How does a small protein grip a surface made largely of greasy side chains, many of them on loops? That was the problem posed by this site on an ester cyclase from Bacteroidota, where aromatic and aliphatic residues lay among a scattering of polar groups. Every structure and effect on binding described here was computed, and none was measured.

The target sequence: MNKGKLEEFNETNFSPTVLFHMAPENVVGINDARTYYGHFLTGFSSIKFKIKEVFGQGNKLTKHWVFSGVHTGDFFGIPVTDLPVTLQGSTIVRMENGIIMEEQDFFDNLDLLTQLGVY

The starting design, a 65-residue minibinder: LEEKLKKMTPEERVQYLKENGYYYLYYKYQDPEVRERLMSLSARKFALVLTYFSEMGKYSNFYQQ

This is the structural model for those sequences.
């Protein structure tokens, strides 16, 4: 996730009532989604985000991605570790008329915590 | 939280997960590898893991596959 993704959070690209399905809780609304992804941008530096694969049918698509960065800021209560992480995940997106209506991220939280040295 | 966890046995910490709504971790506890790691965590690391899921819980659905 990079700075460009935060700038995409507007009513041209997202419904004002967009529903983000996130483990463990859903995120509702473009502002909460922007805040959630902002935590990744403040928690990590040297971020690289790569889409490995995209496939879809109808109004849904799935993205397989890789995120990497160095843990240089507070991240959901975990103090700075300066450790590198590499995280793979998937995102399911539902669209209507070119507007993102729902987005759901899947990734291994325990693997991330292992890389941060807390699990 | 850490001070409270220091007073608990590993088994008491697992019951704490159930009683305080840490259901993702509680269900993951059924995996023997996860159980062993959770039971071996220091109070500090256990507290950090719980804090992480609490903070993520403000933004996320707790189902995972």
């Amino acid at each position: 996730m990079n700075k460009g993704k935060l700038e995409e959070f507007n009513e041209t690209n997202f419904s004002p009532t967009v529903l983000f399905h996130m483990a463990p809780e859903n995120v509702v609304g473009i502002n909460d989604a922007r805040t959630y992804y902002g935590h990744f941008l403040t928690g990590f530096s040297s971020i690289k985000f790569k889409i490995k694969e995209v496939f879809g049918q109808g109004n849904k698509l799935t993205k397989h991605w890789v995120f990497s960065g160095v843990h240089t800021g507070d991240f959901f209560g975990i103090p700075v570790t300066d450790l590198p992480v590499t995280l793979q995940g998937s995102t399911i997106v539902r669209m209507e008329n070119g507007i993102i209506m729902e987005e759901q991220d899947f990734f291994d939280n325990l693997d991330l915590l292992t890389q941060l040295g807390v699990y | 939280l850490e001070e409270k966890l220091k007073k608990m046995t590993p088994e008491e910490r697992v019951q704490y997960l159930k009683e305080n709504g840490y259901y993702y971790l509680y269900y993951k506890y059924q995996d023997p590898e996860v159980r062993e790691r959770l039971m071996s965590l220091s109070a500090r690391k256990f507290a950090l893991v719980l804090t992480y899921f609490s903070e993520m819980g403000k933004y996320s659905n707790f189902y995972q596959q």

The binder faced the target mainly with its fourth and fifth helices. Each mutant carried a pair of binder edits and was compared with the incumbent, the best design up to that point.

## Ser54Lys + Tyr63Met

Binder Ser54, in helix 5, had no steady partner, and Tyr63, in the tail after that helix, only grazed target Ala23. The pair was predicted to improve binding, and both edits were carried forward. Neither new side chain settled against the target, so the contacts did not explain the gain.

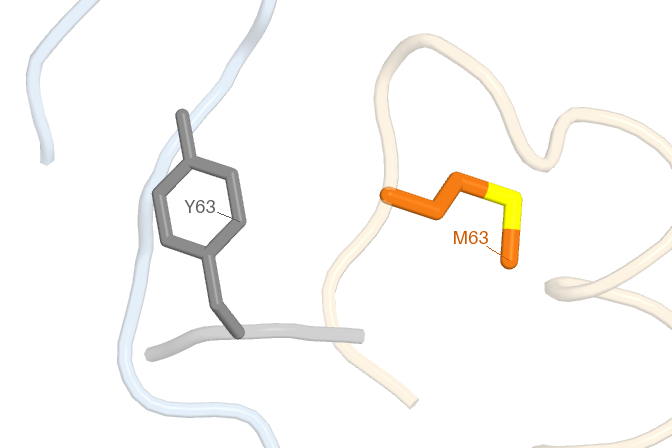
Tyr63Met, with the old binder overlaid on the new pose, the old side chain gray and the new one orange; target residues, blue in close-ups, are too distant to appear here. Here and below, any dashes link polar atoms that lie close in one sampled model; the text goes by what most predictions agree on, which may be fewer bonds.

## Leu25Lys + Lys28His

In binder helix 3, Leu25 brushed target Leu110 and Lys28 rested against it. The mutant scored about level with the incumbent, which stayed in place. Neither replacement kept a steady contact, while binder Tyr23 gained a hydrogen bond to target Asn109. The lost contacts may have been minor, or the new bond may have offset them.

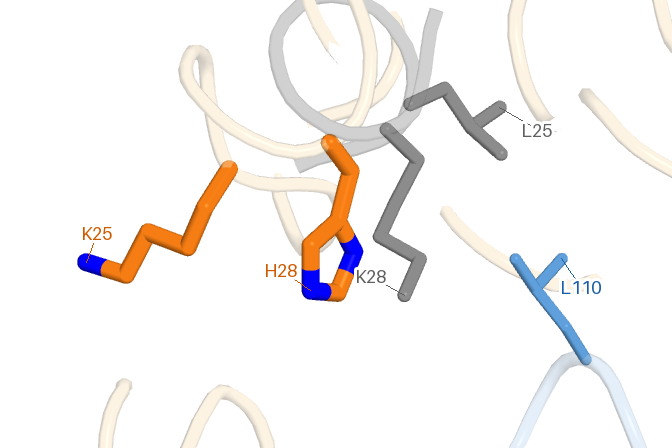
Leu25Lys + Lys28His, shown with target Leu110.

## Phe53Thr + Glu55Asp

Phe53, in binder helix 5, sat against target Asn109, Leu110 and Leu113, while binder Glu55 leaned on target Phe76. The calculation strongly disfavored this mutant and could not place it reliably. Trading a broad ring for small, polar threonine probably left a hydrophobic patch uncovered, though the shorter acid may have contributed.

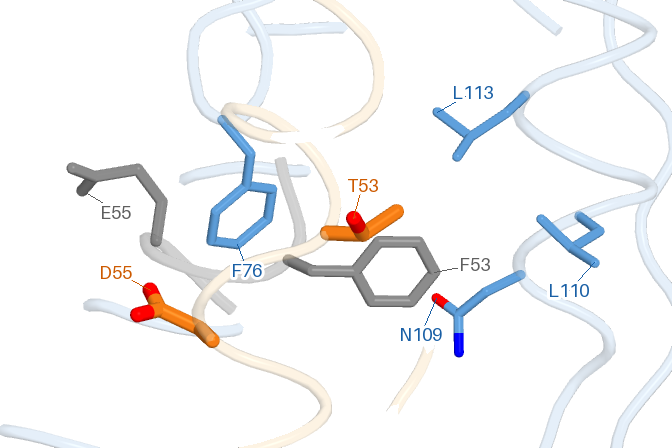
Phe53Thr + Glu55Asp, overlaid on the incumbent's pose, with target Phe76, Asn109, Leu110 and Leu113.

## Val34Trp + Leu38Val

From binder helix 4, Val34 touched target Leu110 and Leu38 touched target Tyr119. These edits were expected to reduce affinity sharply. Both new residues lay against target Tyr119, as did binder Val49, and position 34 no longer met target Leu110. The bulky indole and shorter valine may have fitted this corner less closely.

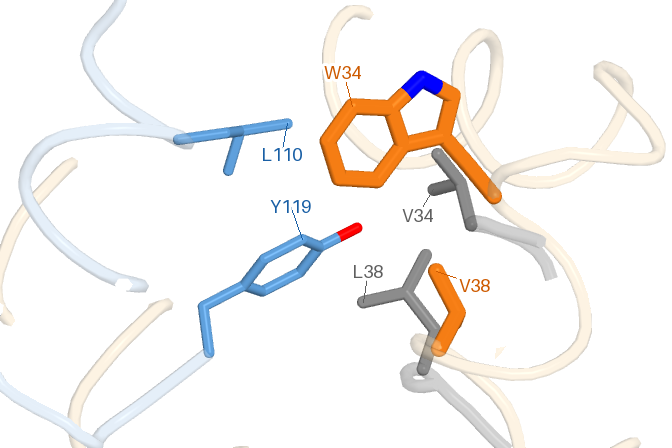
Val34Trp + Leu38Val beside target Leu110 and Tyr119.

## Tyr24Phe + Tyr52Met

Binder Tyr24, in helix 3, contacted target Leu110. Binder Tyr52, in helix 5, nestled among target Phe75, Phe76, Ile78, Asn109 and Leu113, and hydrogen-bonded to that asparagine. The mutant scored below the incumbent. Met52 lost the hydrogen bond and both target phenylalanines, and Phe24 had no lasting contact. Methionine probably replaced only part of what a ring with a polar tip supplied.

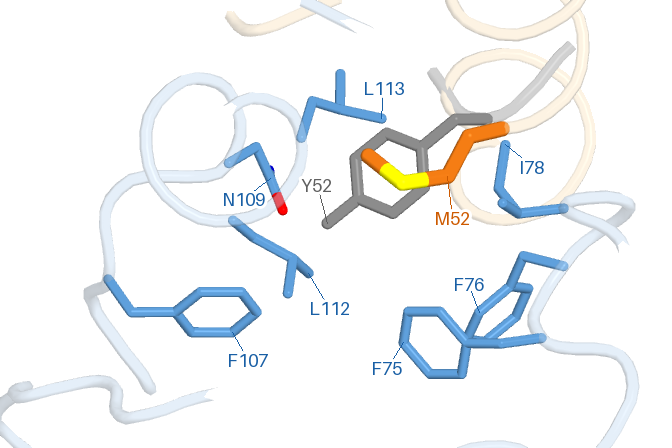
Tyr52Met among target Phe75, Phe76, Ile78, Asn109 and Leu113.

## Tyr52Ile + Phe53Leu

These neighboring binder rings together spanned the target's Phe75 loop and the helix bearing its Leu113. Making both aliphatic was predicted to be highly damaging. No dependable binding arrangement emerged, which suggested that hydrophobicity alone could not replace the reach and flat faces of the rings.

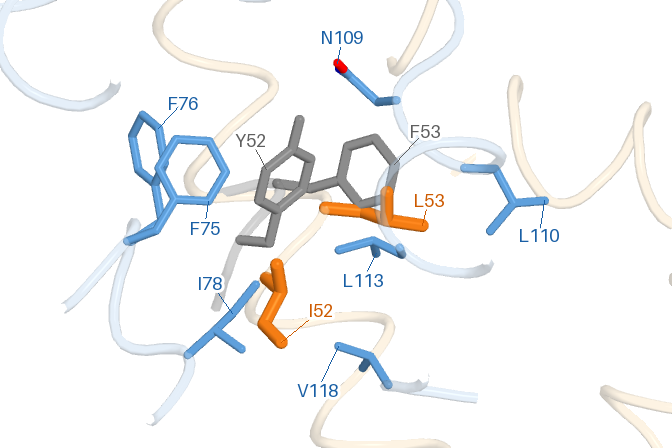
Tyr52Ile + Phe53Leu with target Phe75, Phe76, Asn109, Leu110 and Leu113.

## Val49Asn + Phe62Tyr

Val49, in binder helix 5, lay against target Leu113 and Val118, and the tail's Phe62 skimmed target Glu103, Gln104 and Asp105. The edits were predicted to impair binding. Asn49 hydrogen-bonded to the backbone of target Val118, Tyr62 grazed target Asn26, and new contacts formed elsewhere. These gains probably did not repay the cost of putting an amide in a greasy spot.

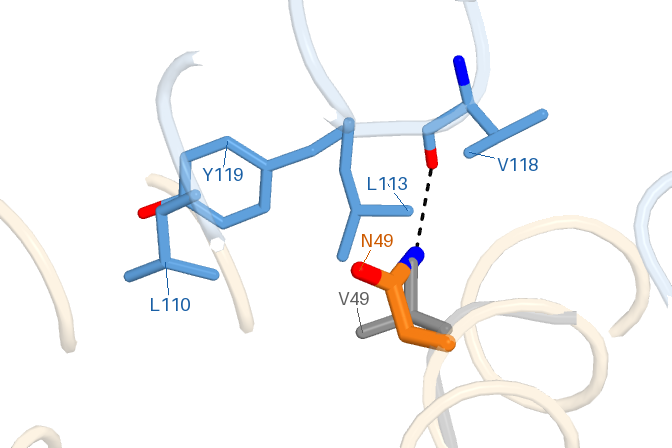
Val49Asn near target Leu110, Leu113, Val118 and Tyr119.

## Leu41Gly + Leu48Ala

Binder Leu41, in the loop before helix 5, covered target Tyr119, and Leu48, within that helix, met target Val118. This mutant scored far below the incumbent. Gly41 lost its contact, Ala48 scarcely reached the target valine, and the binder shifted position. One or both leucines likely helped seat it on the end of the target chain.

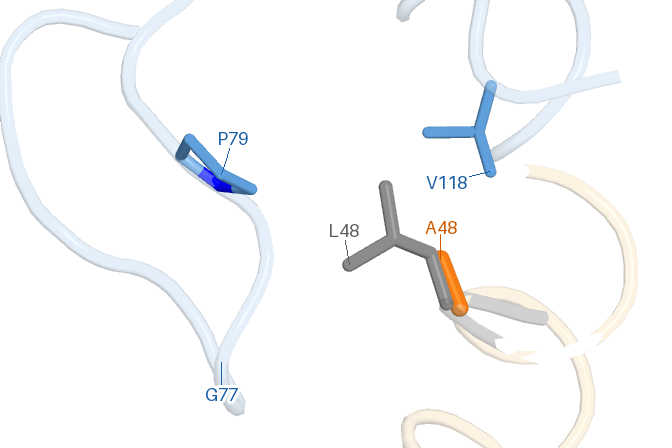
Leu48Ala with target Gly77, Pro79 and Val118.

## Met56Ile + Phe62Tyr

Met56, in binder helix 5, touched target Tyr36 and Phe76, while binder Phe62 made only glancing contacts around target Gln104. The calculation favored the pair, and this mutant became the incumbent. Ile56 kept both aromatic partners, and Tyr62 came to rest on target Pro24. A less flexible side chain and a ring against proline could each have helped, although Phe62Tyr had not been enough alongside Val49Asn.

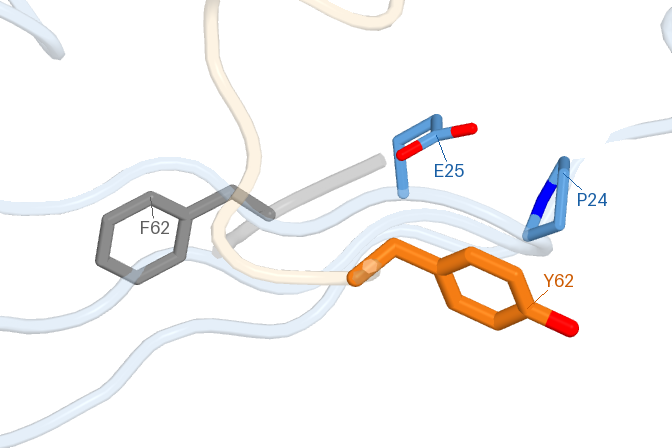
Phe62Tyr near target Pro24 and Glu25, with the old binder overlaid on the new pose.

## Lys6Ala + Arg37Lys

Binder Lys6, in helix 1, had no stable target contact. Arg37, in helix 4, lay against target Tyr119 and hydrogen-bonded to its backbone and to target Thr114. Affinity was expected to fall. Ala6 stayed unengaged, and Lys37 kept the tyrosine interactions but lost the threonine. Lysine's single amine probably could not bridge partners as arginine's broad guanidinium did.

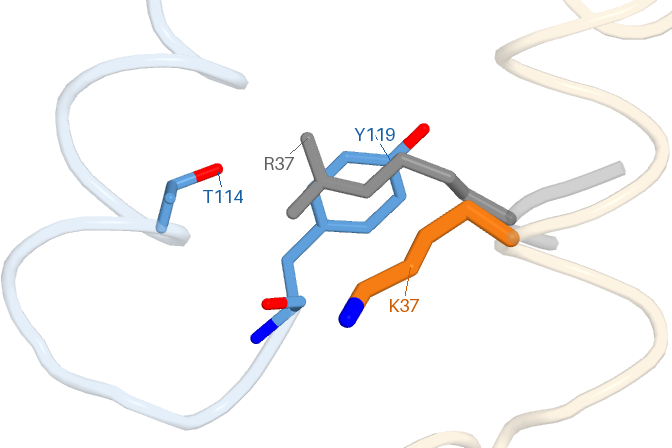
Arg37Lys beside target Thr114 and Tyr119.

## Leu38Glu + Tyr62Phe

Binder Leu38 rested on target Tyr119, and binder Tyr62 on target Pro24. The edits were predicted to impair binding severely, and the binder's placement became uncertain. Since earlier incumbents had carried Phe62, the likelier cause was a charge introduced into hydrophobic packing at position 38.

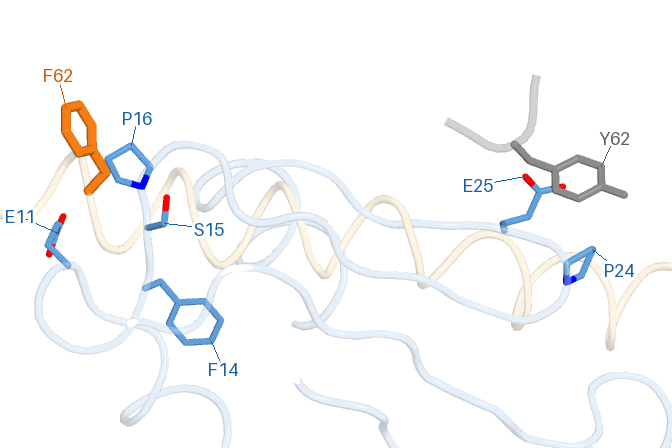
Tyr62Phe, overlaid on the incumbent's pose, with target residues including Phe14, Pro16, Pro24 and Glu25.

## Ile56Val + Asn61Ser

Binder Ile56 bridged target Tyr36 and Phe76, whereas Asn61, in the tail, had no regular partner. The mutant was disfavored by the calculation. Val56 reached only the phenylalanine, Ser61 brushed target Asn26, and binder Phe53 picked up target Pro24. Valine, one carbon smaller, seemed too short to span both target rings.

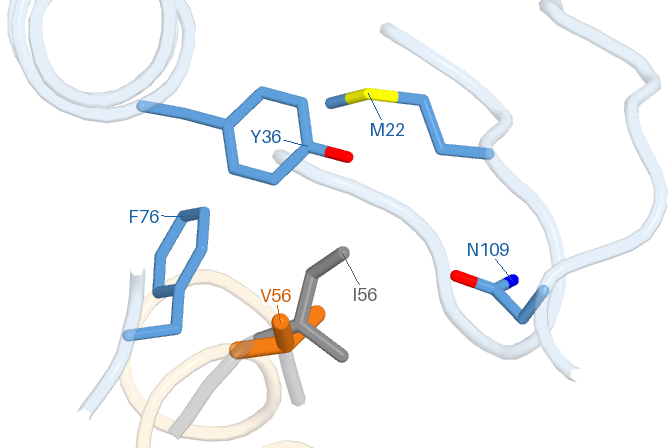
Ile56Val with target Met22, Tyr36, Phe76 and Asn109.

## Tyr24Arg + Asn61Ile

In this incumbent, binder Tyr24 only grazed target Leu110, and Asn61 was unengaged. The resulting mutant scored below it. Ile61 found target Met22 and Ala23, and binder Tyr62 reached target Gln104, but Arg24 held no contact and binder Val49 let go of target Val118. The tail's gains may have been worth less than the packing lost elsewhere.

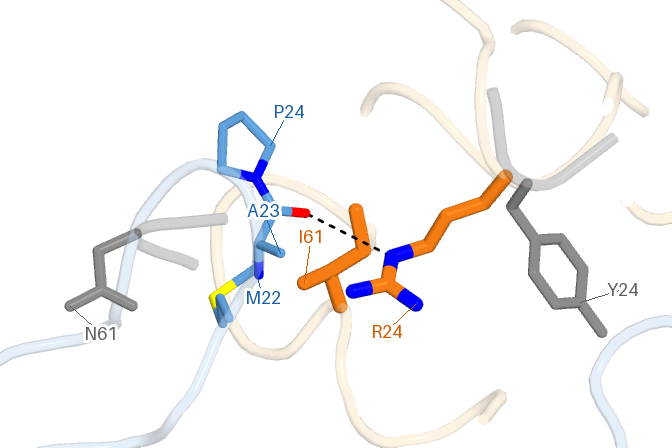
Tyr24Arg + Asn61Ile with target Met22, Ala23 and Pro24, the old binder overlaid on the new pose.

## Leu41Glu + Phe53Tyr

Binder Leu41 lay on target Tyr119, and binder Phe53 on target Asn109, Leu110 and Leu113. A large reduction in affinity was expected. With no trustworthy complex, the new contacts were unknown. Both edits added polar groups at mostly nonpolar contacts, so either could have been costly to bury.

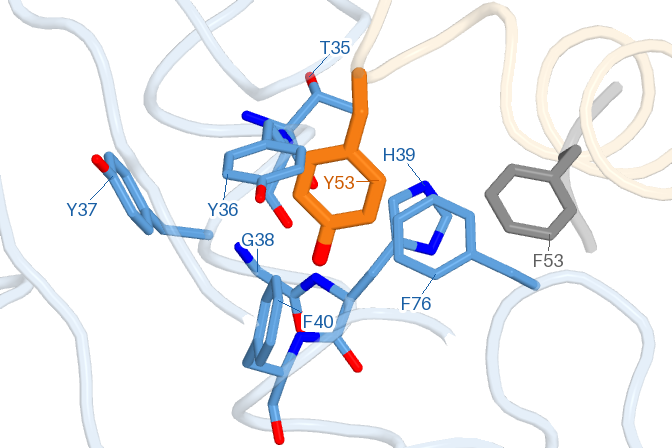
Phe53Tyr, overlaid on the incumbent's pose, with target residues including Tyr36, His39, Phe40 and Phe76.

## Arg37Tyr + Lys45Glu

Binder Arg37 bonded to target Thr114 and Tyr119. Lys45, in binder helix 5, hydrogen-bonded to the backbone of target Gly117 and touched target Val118. The calculation heavily disfavored the mutant and gave it no convincing position. Both positive charges were gone, and glutamate could not donate a hydrogen bond, which probably suited the target's backbone oxygens poorly.

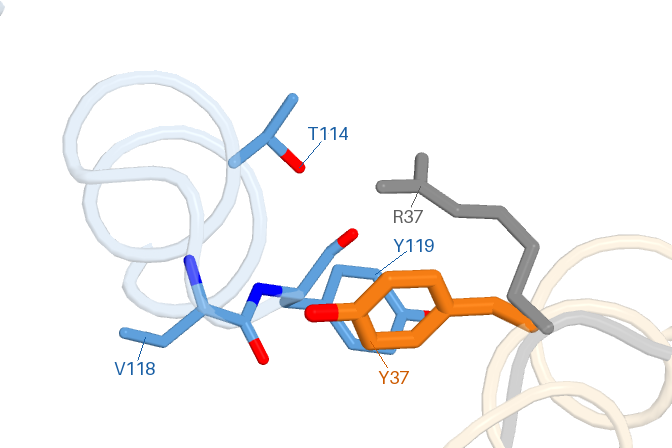
Arg37Tyr, overlaid on the incumbent's pose, with target Thr114, Val118 and Tyr119.

## Leu41Met + Tyr52Trp

Binder Leu41 touched target Tyr119, while binder Tyr52 filled the space between target Phe75 and Asn109. Although both edits kept the side chain's general character, they were predicted to be very damaging. The mutant could not be positioned with confidence. Tryptophan may have been too large for the pocket, though its effect was not separated from methionine's.

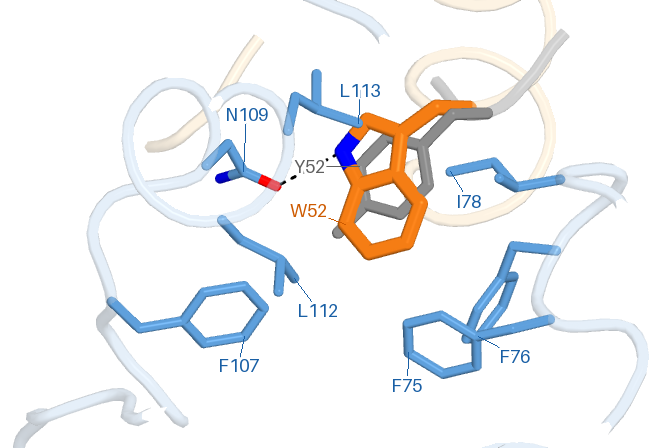
Tyr52Trp among target Phe75, Phe76, Ile78, Asn109 and Leu113.

## Arg37Ser + Tyr59Gln

Binder Arg37 linked target Thr114 and Tyr119. Tyr59, in binder helix 5, lay across target Asp32, Thr35, Tyr36, His39 and Phe76, hydrogen-bonding to the histidine. The mutant scored far below the incumbent. Ser37 still touched target Tyr119 but made no hydrogen bonds, and binder Lys45 lost its own. Gln59 kept the histidine bond but reached only target Tyr36 and His39. Losses at both ends of the interface probably added up.

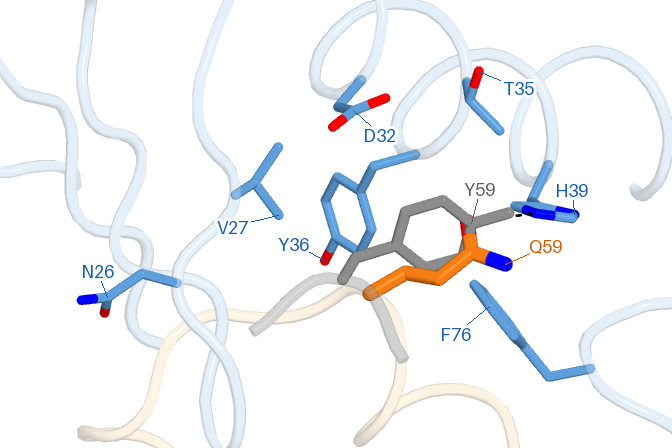
Tyr59Gln with target Asp32, Thr35, Tyr36, His39 and Phe76.

## Ile56Val + Ser60Asn

Binder Ile56 contacted target Tyr36 and Phe76, and the tail's Ser60 skimmed target Pro24. This pair was predicted to impair binding. Asn60 made hydrogen bonds with target Glu25 and the backbone of target Asn26, but Val56 again lost target Tyr36. The new polar contacts apparently did not make up for that gap.

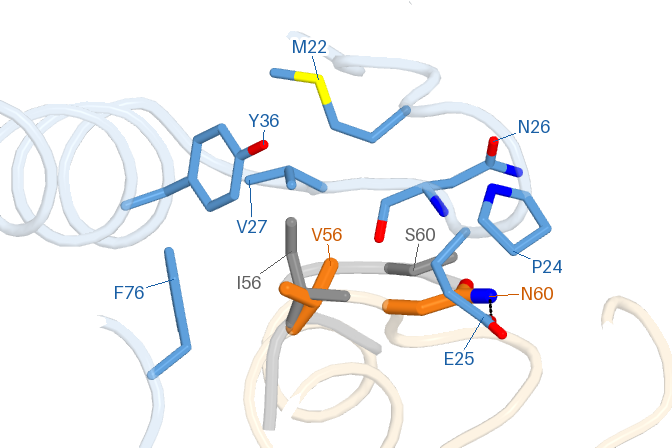
Ile56Val + Ser60Asn with target Pro24, Glu25, Asn26, Tyr36 and Phe76.

## Arg37Lys + Ile56Met

Binder Arg37 held target Thr114 and Tyr119, and binder Ile56 sat against target Tyr36 and Phe76. The edits were expected to reduce affinity. Met56 kept both partners, while Lys37 once more missed target Thr114. That repeated loss pointed to the lysine, though a cost from methionine could not be excluded.

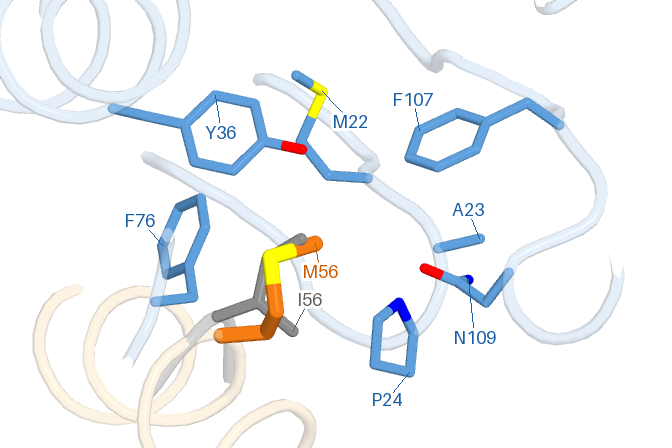
Ile56Met with target residues including Met22, Tyr36, Phe76 and Phe107.

## What this target wants

The best design carried Ser54Lys + Tyr63Met + Met56Ile + Phe62Tyr. It scored far above the start, and its interface was predicted with confidence.

Its sequence: LEEKLKKMTPEERVQYLKENGYYYLYYKYQDPEVRERLMSLSARKFALVLTYFKEIGKYSNYMQQ

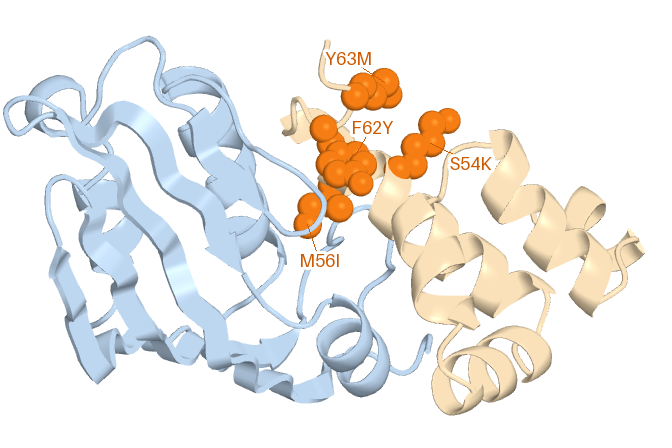
The final complex, with the target pale blue, the binder pale orange and side chains that differ from the start as orange spheres.

Because edits came in pairs, preferences at single positions remained inferences. The predictions favored an aromatic face on binder helix 5: Tyr52 filling the pocket and bonding to target Asn109, Phe53 covering target Leu110 and Leu113, and Tyr59 bonding to target His39. Binder position 56 did best with a hydrophobic side chain, such as isoleucine, that reached both target Tyr36 and Phe76.

Around the end of the target chain, the calculation favored aliphatic packing from binder Val34, Leu38, Leu41, Leu48 and Val49, with Arg37 and Lys45 donating hydrogen bonds. Binder position 54 and the tail offered room for change, and the best design had Tyr62 on target Pro24. The predictions argued against shrinking or enlarging the central rings, putting polar groups into greasy contacts, replacing the bridging arginine, and giving up central packing for new contacts at the edge.